A nanobody against a bacterial protein, one mutant at a time

A methionine in one of the target's loops lay at the centre of this site, next to a proline and an alanine and close to a histidine and several charged side chains. The target was a bacterial protein annotated as "Signal peptide prediction", and the binder was a 120-residue nanobody. Every structure here was computed, and every verdict on binding came from a prediction of the interface, with nothing measured.

Target sequence: MSKLIPLSRRILAYIWASPYTLLGVTIGLLLGGQFRWFEGVIEIHSRRIANLLEGLWVPAMALTLGHVVFGHDGDALEMTRVHERVHVRQYERWGPAFVPAYLIYWWLLQRRGQDGYRENPFEIEAYEADTPQWH

Starting nanobody: QVQLQESGGGLVQAGGSLRLSCAASGSIPYIVDTGWYRQAPGKQRELLASITSSGSTDYADSVKDRFTISRDNAKNTVYLQINSLKPEDTAVYYCNSGIFDPYYIYGDYWGQGTQVTVSS

Computed backbone of the complex, before any changes:
Amino acid sequence: MSKLIPLSRRILAYIWASPYTLLGVTIGLLLGGQFRWFEGVIEIHSRRIANLLEGLWVPAMALTLGHVVFGHDGDALEMTRVHERVHVRQYERWGPAFVPAYLIYWWLLQRRGQDGYRENPFEIEAYEADTPQWH
Amino acid sequence: QVQLQESGGGLVQAGGSLRLSCAASGSIPYIVDTGWYRQAPGKQRELLASITSSGSTDYADSVKDRFTISRDNAKNTVYLQINSLKPEDTAVYYCNSGIFDPYYIYGDYWGQGTQVTVSS
């Protein structure tokens, strides 16, 4: 039965990404987040989290750390859900190396005079999976 | 692709009121903060009122008794109610918003402005 294989693979994915997931949960607790478990991902929002995201060097509507996604509010989490799930999958594949890899691409793109966010392969993958809807 | 459009300006007699609207168009997901500004001829653009995504407001001292800023998240619209208008309030009124575009990139956007003229 395929459920045993997906469960064991899922457990390994959580372990592989766990340093970021633990950091995300810790930040969510410290900032008084409202936690929601949805399809294997922890979505967290609060006023303090919104202030943090707005205050980043590159302001973010939502931010993924392993299996944790921070958002400005519930609407922001819903609107970005498909995009951020791609980042969750990237954390599952790259594990601890994901953030270093992302930042190395960012740095290389900036040296070429390109946009480190818009041209980043990890962000391009997420854009291609996410088709914005008119609301 | 993201556009802000002001409306609600016009000619009004002194003592009157107007409600200005600032609407985000396009498939725009999220307005973070919005400020209302005005610019009279020969003067610098001045901040009148602002509102954050959480609904926190701030006003310039010169208008805080007469102006009220509010937002309607369902319509992606921010309003400025301007009461007890004086001839010195005559100016072009602009909105400025921080908005996440369809690619979730933060940007600072201005509308084209709406003329408010207050007659004596």
């Amino acid at each position: 039965m395929s459920k045993l294989i997906p469960l064991s693979r899922r457990i390994l994915a959580y372990i592989w990404a766990s340093p970021y997931t633990l950091l995300g949960v810790t930040i969510g607790l410290l900032l008084g987040g409202q936690f929601r478990w949805f399809e294997g991902v922890i979505e967290i929002h609060s006023r303090r989290i919104a202030n943090l995201l707005e205050g980043l060097w590159v302001p973010a509507m939502a931010l993924t750390l392993g299996h944790v996604v921070f958002g400005h509010d519930g609407d922001a989490l819903e609107m970005t859900r498909v995009h951020e799930r791609v980042h969750v999958r990237q954390y599952e594949r790259w594990g601890p190396a994901f953030v270093p890899a992302y930042l190395i691409y960012w740095w290389l793109l900036q040296r070429r005079g390109q946009d480190g966010y818009r041209e980043n392969p990890f962000e391009i993958e997420a854009y291609e999976a996410d088709t914005p809807q008119w609301h | 692709q993201v556009q802000l459009q002001e409306s609600g300006g016009g000619l009004v007699q002194a003592g009157g009121s107007l409600r200005l609207s600032c609407a985000a168009s396009g498939s725009i997901p999220y307005i973070v903060d919005t400020g209302w500004y005005r610019q009279a001829p020969g003067k610098q653009r001045e901040l009148l009122a602002s509102i954050t995504s959480s609904g926190s407001t701030d006003y310039a001292d010169s208008v805080k008794d007469r102006f009220t800023i509010s937002r309607d998240n369902a319509k992606n619209t921010v309003y400025l109610q301007i009461n007890s208008l004086k001839p010195e309030d005559t100016a072009v009124y602009y909105c400025n918003s921080g908005i996440f575009d369809p690619y979730y990139i933060y940007g600072d956007y201005w509308g084209q402005g709406t003329q408010v003229t207050v007659s004596s």

Residues were numbered sequentially along each chain, without an antibody numbering scheme. At the start, the nanobody's Y30 in CDR1 and its F100 and Y104 in CDR3 converged on that methionine, the target's M61. A script chose the replacements, always in the nanobody, and each mutant was built from and compared with the incumbent, the leading design at that point.

The first mutant was D33R/S53N. In CDR1, D33 had no lasting contact with the target, while S53 in CDR2 only grazed the target's H72. The mutant was more likely to bind, by the model, and became the incumbent. R33 formed a salt bridge with the target's E54, whereas N53 found no stable partner. Exchanging a negative charge for a positive one near a glutamate was the probable source of the gain, although neither replacement was tested alone.

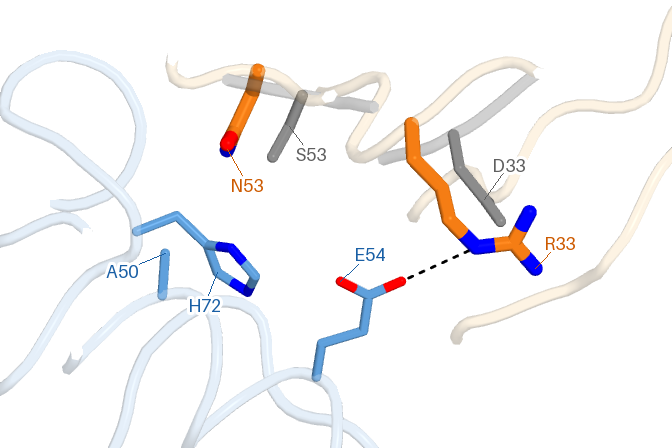
D33R/S53N near the target's A50, E54 and H72, with old side chains in gray, new ones in orange and target residues in blue. In every panel, a dashed line is a polar contact in that particular model; a bond that most other predictions lack is treated as absent in the text.

V32L lengthened a CDR1 side chain that rested against the target's E54 and H72. Predicted binding was essentially unchanged, and the incumbent stayed. Leucine touched the same residues, while the nanobody's F100 lost contact with H72. The extra carbon apparently had nothing useful to fill.

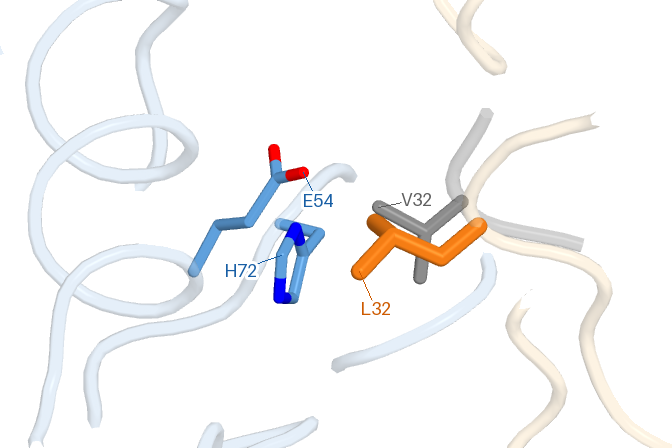
V32L beside the target's E54 and H72.

F100M replaced the CDR3 ring that lay across the target's P59, A60, M61 and H72. This mutant was expected to be a much weaker binder and was dropped. The model could not place it reliably, so there were no new contacts to read. Methionine is hydrophobic but flexible, and it may have been a poor substitute for a flat, rigid ring.

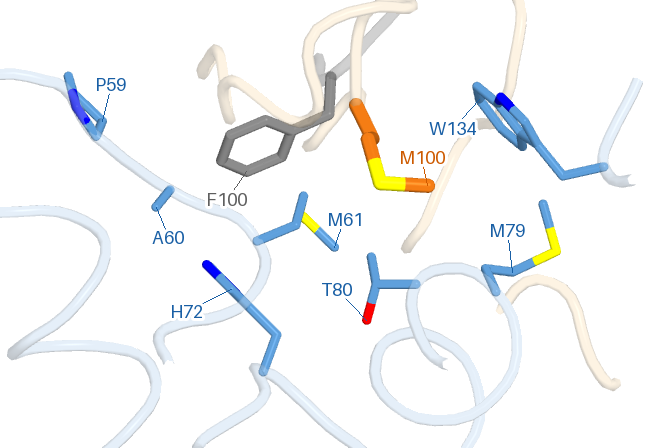
F100M with the target's P59, A60, M61 and H72 among the residues drawn.

R33Y/F100I changed both the arginine paired with the target's E54 and the phenylalanine on the P59 to M61 loop. By the model, binding became far less likely. No dependable complex emerged. Tyrosine could not supply the positive charge, and branched isoleucine could not offer an aromatic face, but the blame could not be divided between them.

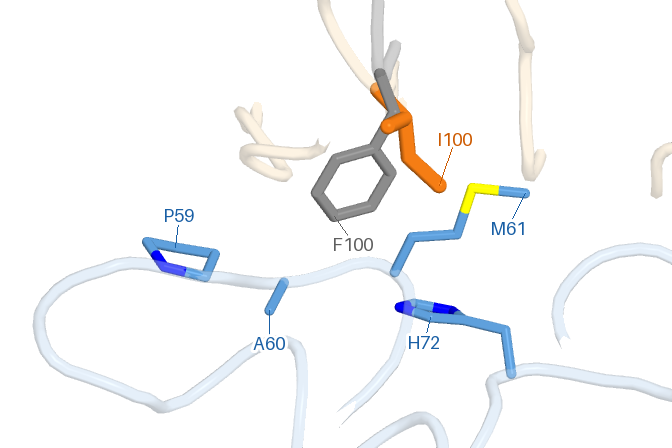
The F100I replacement of R33Y/F100I, with the target's P59, A60, M61 and H72.

In F100I/Y106N, the same isoleucine was combined with a replacement of Y106, a CDR3 residue that leaned on the target's P59. A much weaker binder was predicted, and its position on the target was uncertain. Aromatic rings often stack well against proline, and this mutant removed both rings that touched P59. Whether Y106 mattered by itself remained unknown.

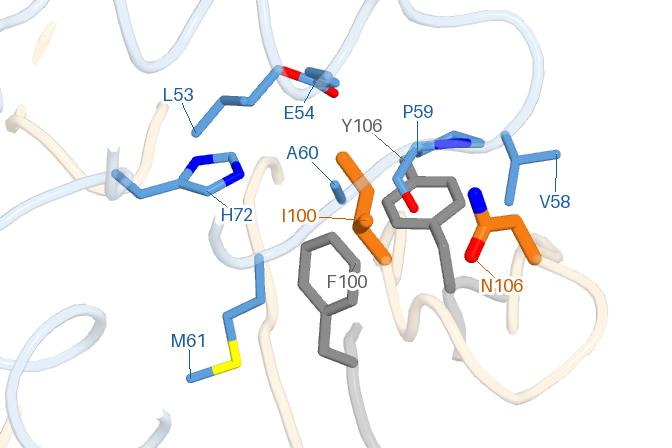
F100I/Y106N laid onto the incumbent's pose, near target residues including V58, P59, A60 and M61.

Y30R/I105T involved both sides of the interface. In CDR1, Y30 touched the target's M61, H72, D73 and A76 and hydrogen-bonded to D73, while I105 in CDR3 lay against the target's R118. The pair was far less likely to bind, by the model, which settled on no trustworthy arrangement. An arginine near an aspartate might have looked attractive, but it probably could not reproduce the tyrosine's packing. The smaller, more polar threonine could also have contributed.

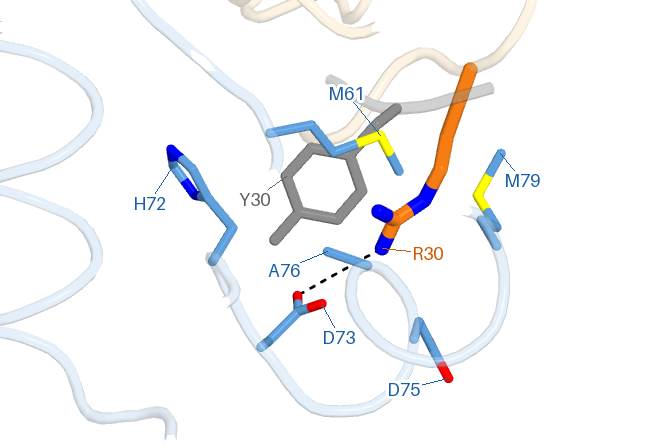
The Y30R replacement of Y30R/I105T, with target residues including M61, H72, D73 and A76.

Y104F removed a hydroxyl from CDR3. The tyrosine sat among the target's M61, T80, H83 and D130, with hydrogen bonds to D130 and the backbone of M79. The mutant was about as likely to bind as the incumbent, by the model, and was not adopted. Phenylalanine touched all of these residues without the hydrogen bonds. Those bonds therefore seemed to add little, perhaps because they only replaced bonds otherwise made to water.

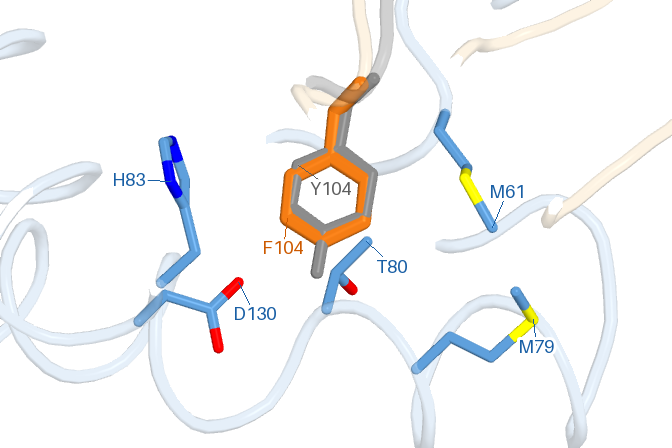
Y104F among the target's M61, M79, T80, H83 and D130.

Y103F made the same change one position earlier, where the tyrosine touched the target's Y127 and P132 and made a backbone hydrogen bond to Y127. Expected binding held level, so the tyrosine was retained. F103 lost P132 but kept both the packing and the hydrogen bond with Y127. Neither of those interactions appeared to need the hydroxyl.

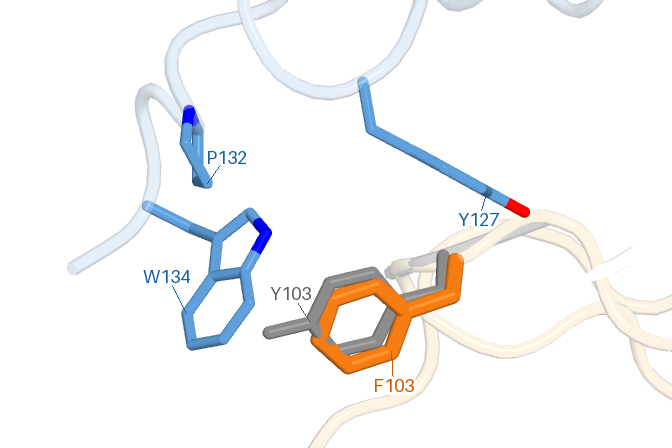
Y103F near the target's Y127, P132 and W134.

S54D placed a negative charge in CDR2, where the serine had only brushed the target's R47. The mutant was expected to be a stronger binder and took over as the incumbent, now carrying D33R/S53N/S54D. The nanobody's D54 formed a salt bridge with R47. Charge complementarity was the likely explanation, and this time a single replacement accounted for the gain.

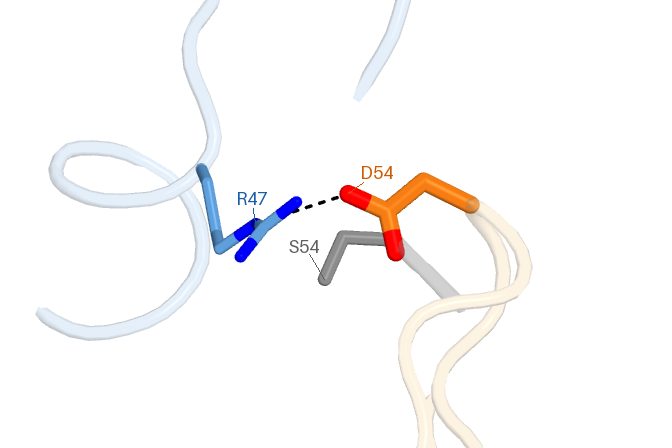
S54D beside the target's R47.

Y30F/F100W altered two rings around the target's M61. Y30 now touched the target's M79 as well as its earlier partners and still hydrogen-bonded to D73, while F100 covered P59 to M61 and H72. The model rated binding far less likely, and the mutant was discarded. It could not be positioned with confidence even though both residues remained aromatic. The missing hydroxyl at 30, the bulkier ring at 100, or both could have been responsible.

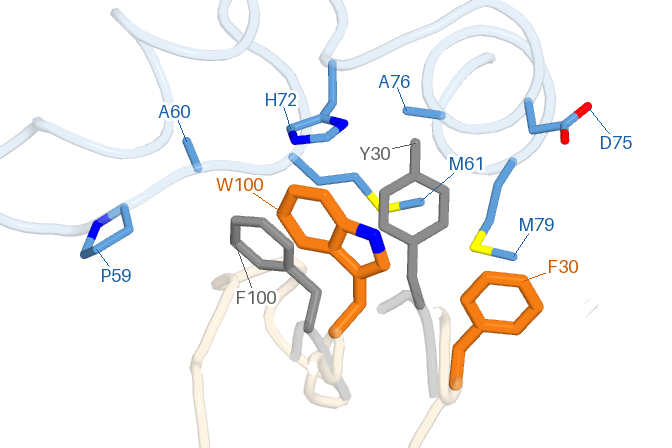
Y30F/F100W with target residues including P59, M61, H72, A76 and M79.

Y30Q exchanged that same tyrosine, with its broad packing and its bond to the target's D73, for a polar side chain without a ring. The prediction was for a much weaker binder. Q30 barely reached M61 and D73. The nanobody's Y104 and Y106 gained backbone hydrogen bonds with the target's M61 and P59, respectively, and its I105 met the target's V58. However, the salt bridges from R33 and D54 vanished, as did the contact between F100 and P59. Such widespread changes suggested that Y30 helped to hold the whole nanobody in register.

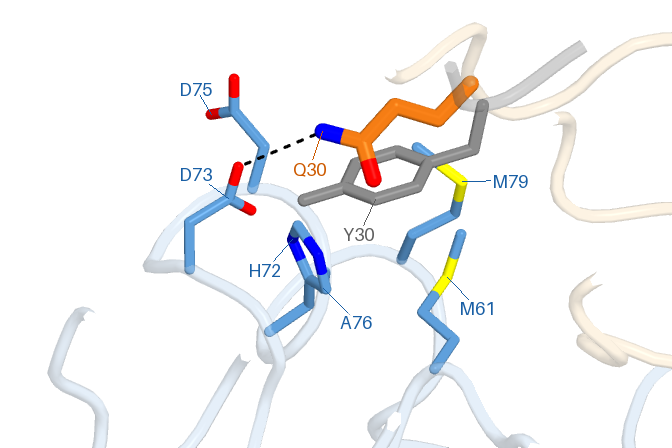
Y30Q with target residues including M61, H72, D73 and M79.

F100L put leucine in place of the ring over the target's P59, A60, M61 and H72. By the model, this mutant was far less likely to bind. It yielded no credible complex. Taken with F100M, it suggested that this surface needed a particular shape, and that hydrophobicity alone was insufficient.

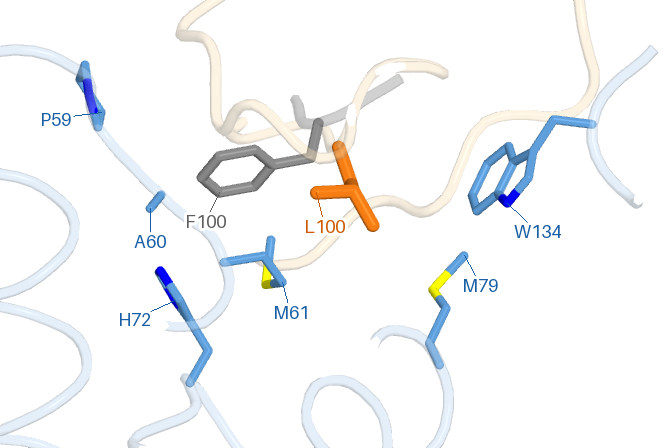
F100L with target residues including P59, A60, M61 and H72.

P29Y/G107Q changed a residue in CDR1 and another in CDR3, neither of which had a persistent contact with the target. The mutant was expected to be a much stronger binder and became the incumbent. Y29 settled against the target's M61 and M79 and hydrogen-bonded to the M79 backbone, while Q107 made no lasting contact. Elsewhere, the nanobody's N53 gained a hydrogen bond to the target's D75, its D54 met the target's D73, and F100 left H72. Methionine packs well against aromatic rings, so Y29 was the more plausible cause. Still, removing a proline and a glycine could have reshaped both loops, and neither replacement was isolated.

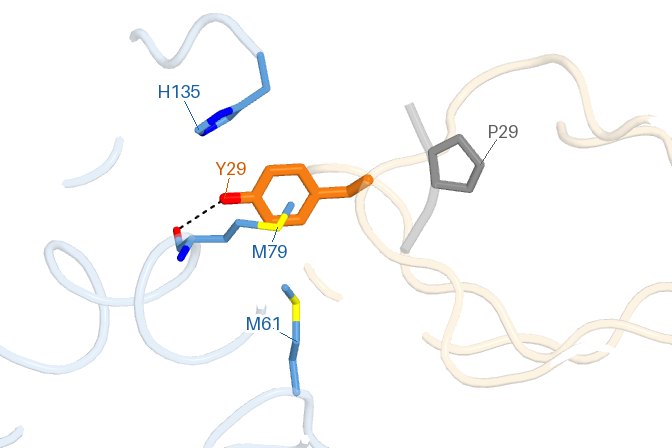
The P29Y replacement of P29Y/G107Q, with the target's M61, M79 and H135.

F100Y added a hydroxyl to the ring that now lay on the target's P59, A60 and M61. Binding was far less likely, by the model, and the incumbent stood. Y100 kept that packing and even added hydrogen bonds to the backbone of the same residues, so the contacts did not explain the result. One possibility was that accommodating the hydroxyl cost more than its bonds returned.

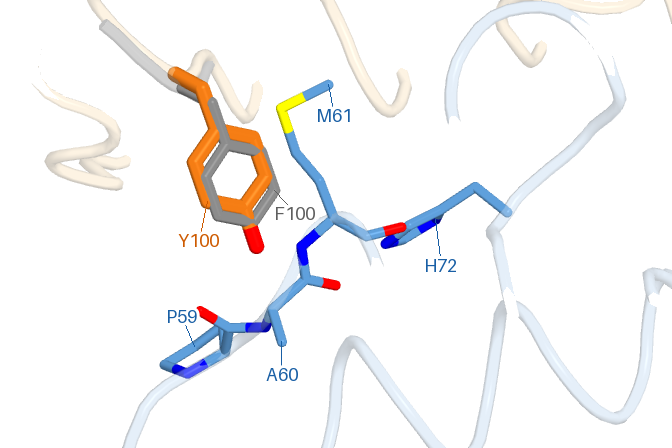
F100Y beside the target's P59, A60, M61 and H72.

Y30M substituted a flexible hydrophobic chain for the tyrosine that touched the target's M61, H72, A76 and M79 and hydrogen-bonded to D73. This mutant was expected to be a far weaker binder and was set aside. Its placement was unreliable. With both glutamine and methionine faring badly, the position seemed to need the ring, the hydroxyl or the two together.

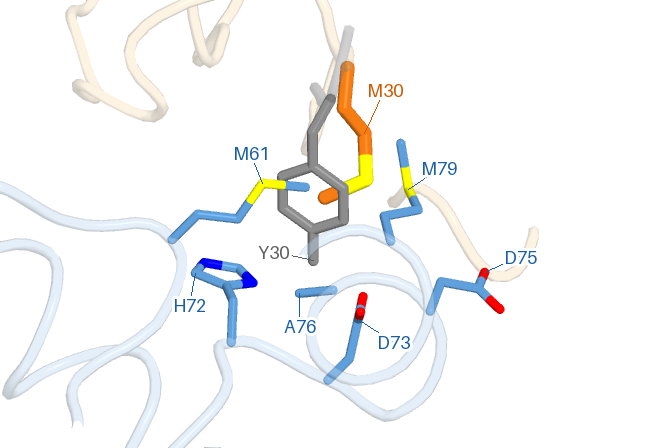
Y30M with target residues including M61, H72, D73, A76 and M79.

The best design overall was thus P29Y/D33R/S53N/S54D/G107Q. It had a confidently modelled interface and was expected to be a much stronger binder than the starting nanobody.

Final nanobody: QVQLQESGGGLVQAGGSLRLSCAASGSIYYIVRTGWYRQAPGKQRELLASITNDGSTDYADSVKDRFTISRDNAKNTVYLQINSLKPEDTAVYYCNSGIFDPYYIYQDYWGQGTQVTVSS

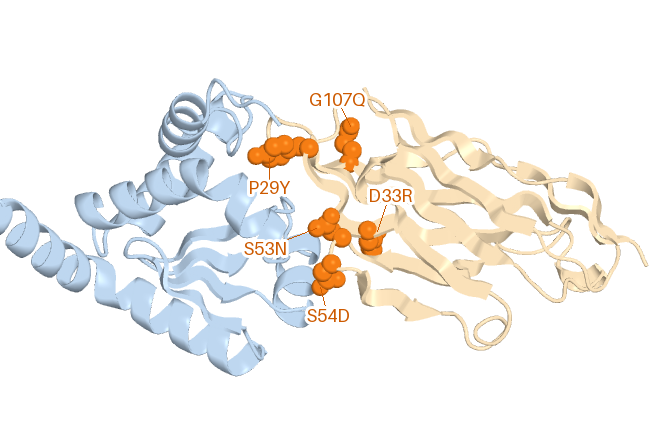
The whole final complex, with the target in pale blue, the nanobody in pale orange and side chains that differ from the start as orange spheres.

The predictions favored a cluster of aromatic rings around the target's M61. On the nanobody, this meant phenylalanine at 100 against the P59 to M61 loop, tyrosine at 30 reaching the target's D73, and probably tyrosine at 29 against M61 and M79. Either tyrosine or phenylalanine served at 104, beside the target's T80 and H83, and likewise at 103. Valine and leucine did equally well at 32.

Around that core, the predictions favored arginine at 33 opposite the target's E54, although it was never isolated, and aspartate at 54. That aspartate first paired with the target's R47, but in the final model it lay against D73 without the salt bridge. The changes to avoid were replacements of F100 or Y30, since every mutant that altered either was predicted to bind far more weakly, even one that kept the ring and gained hydrogen bonds.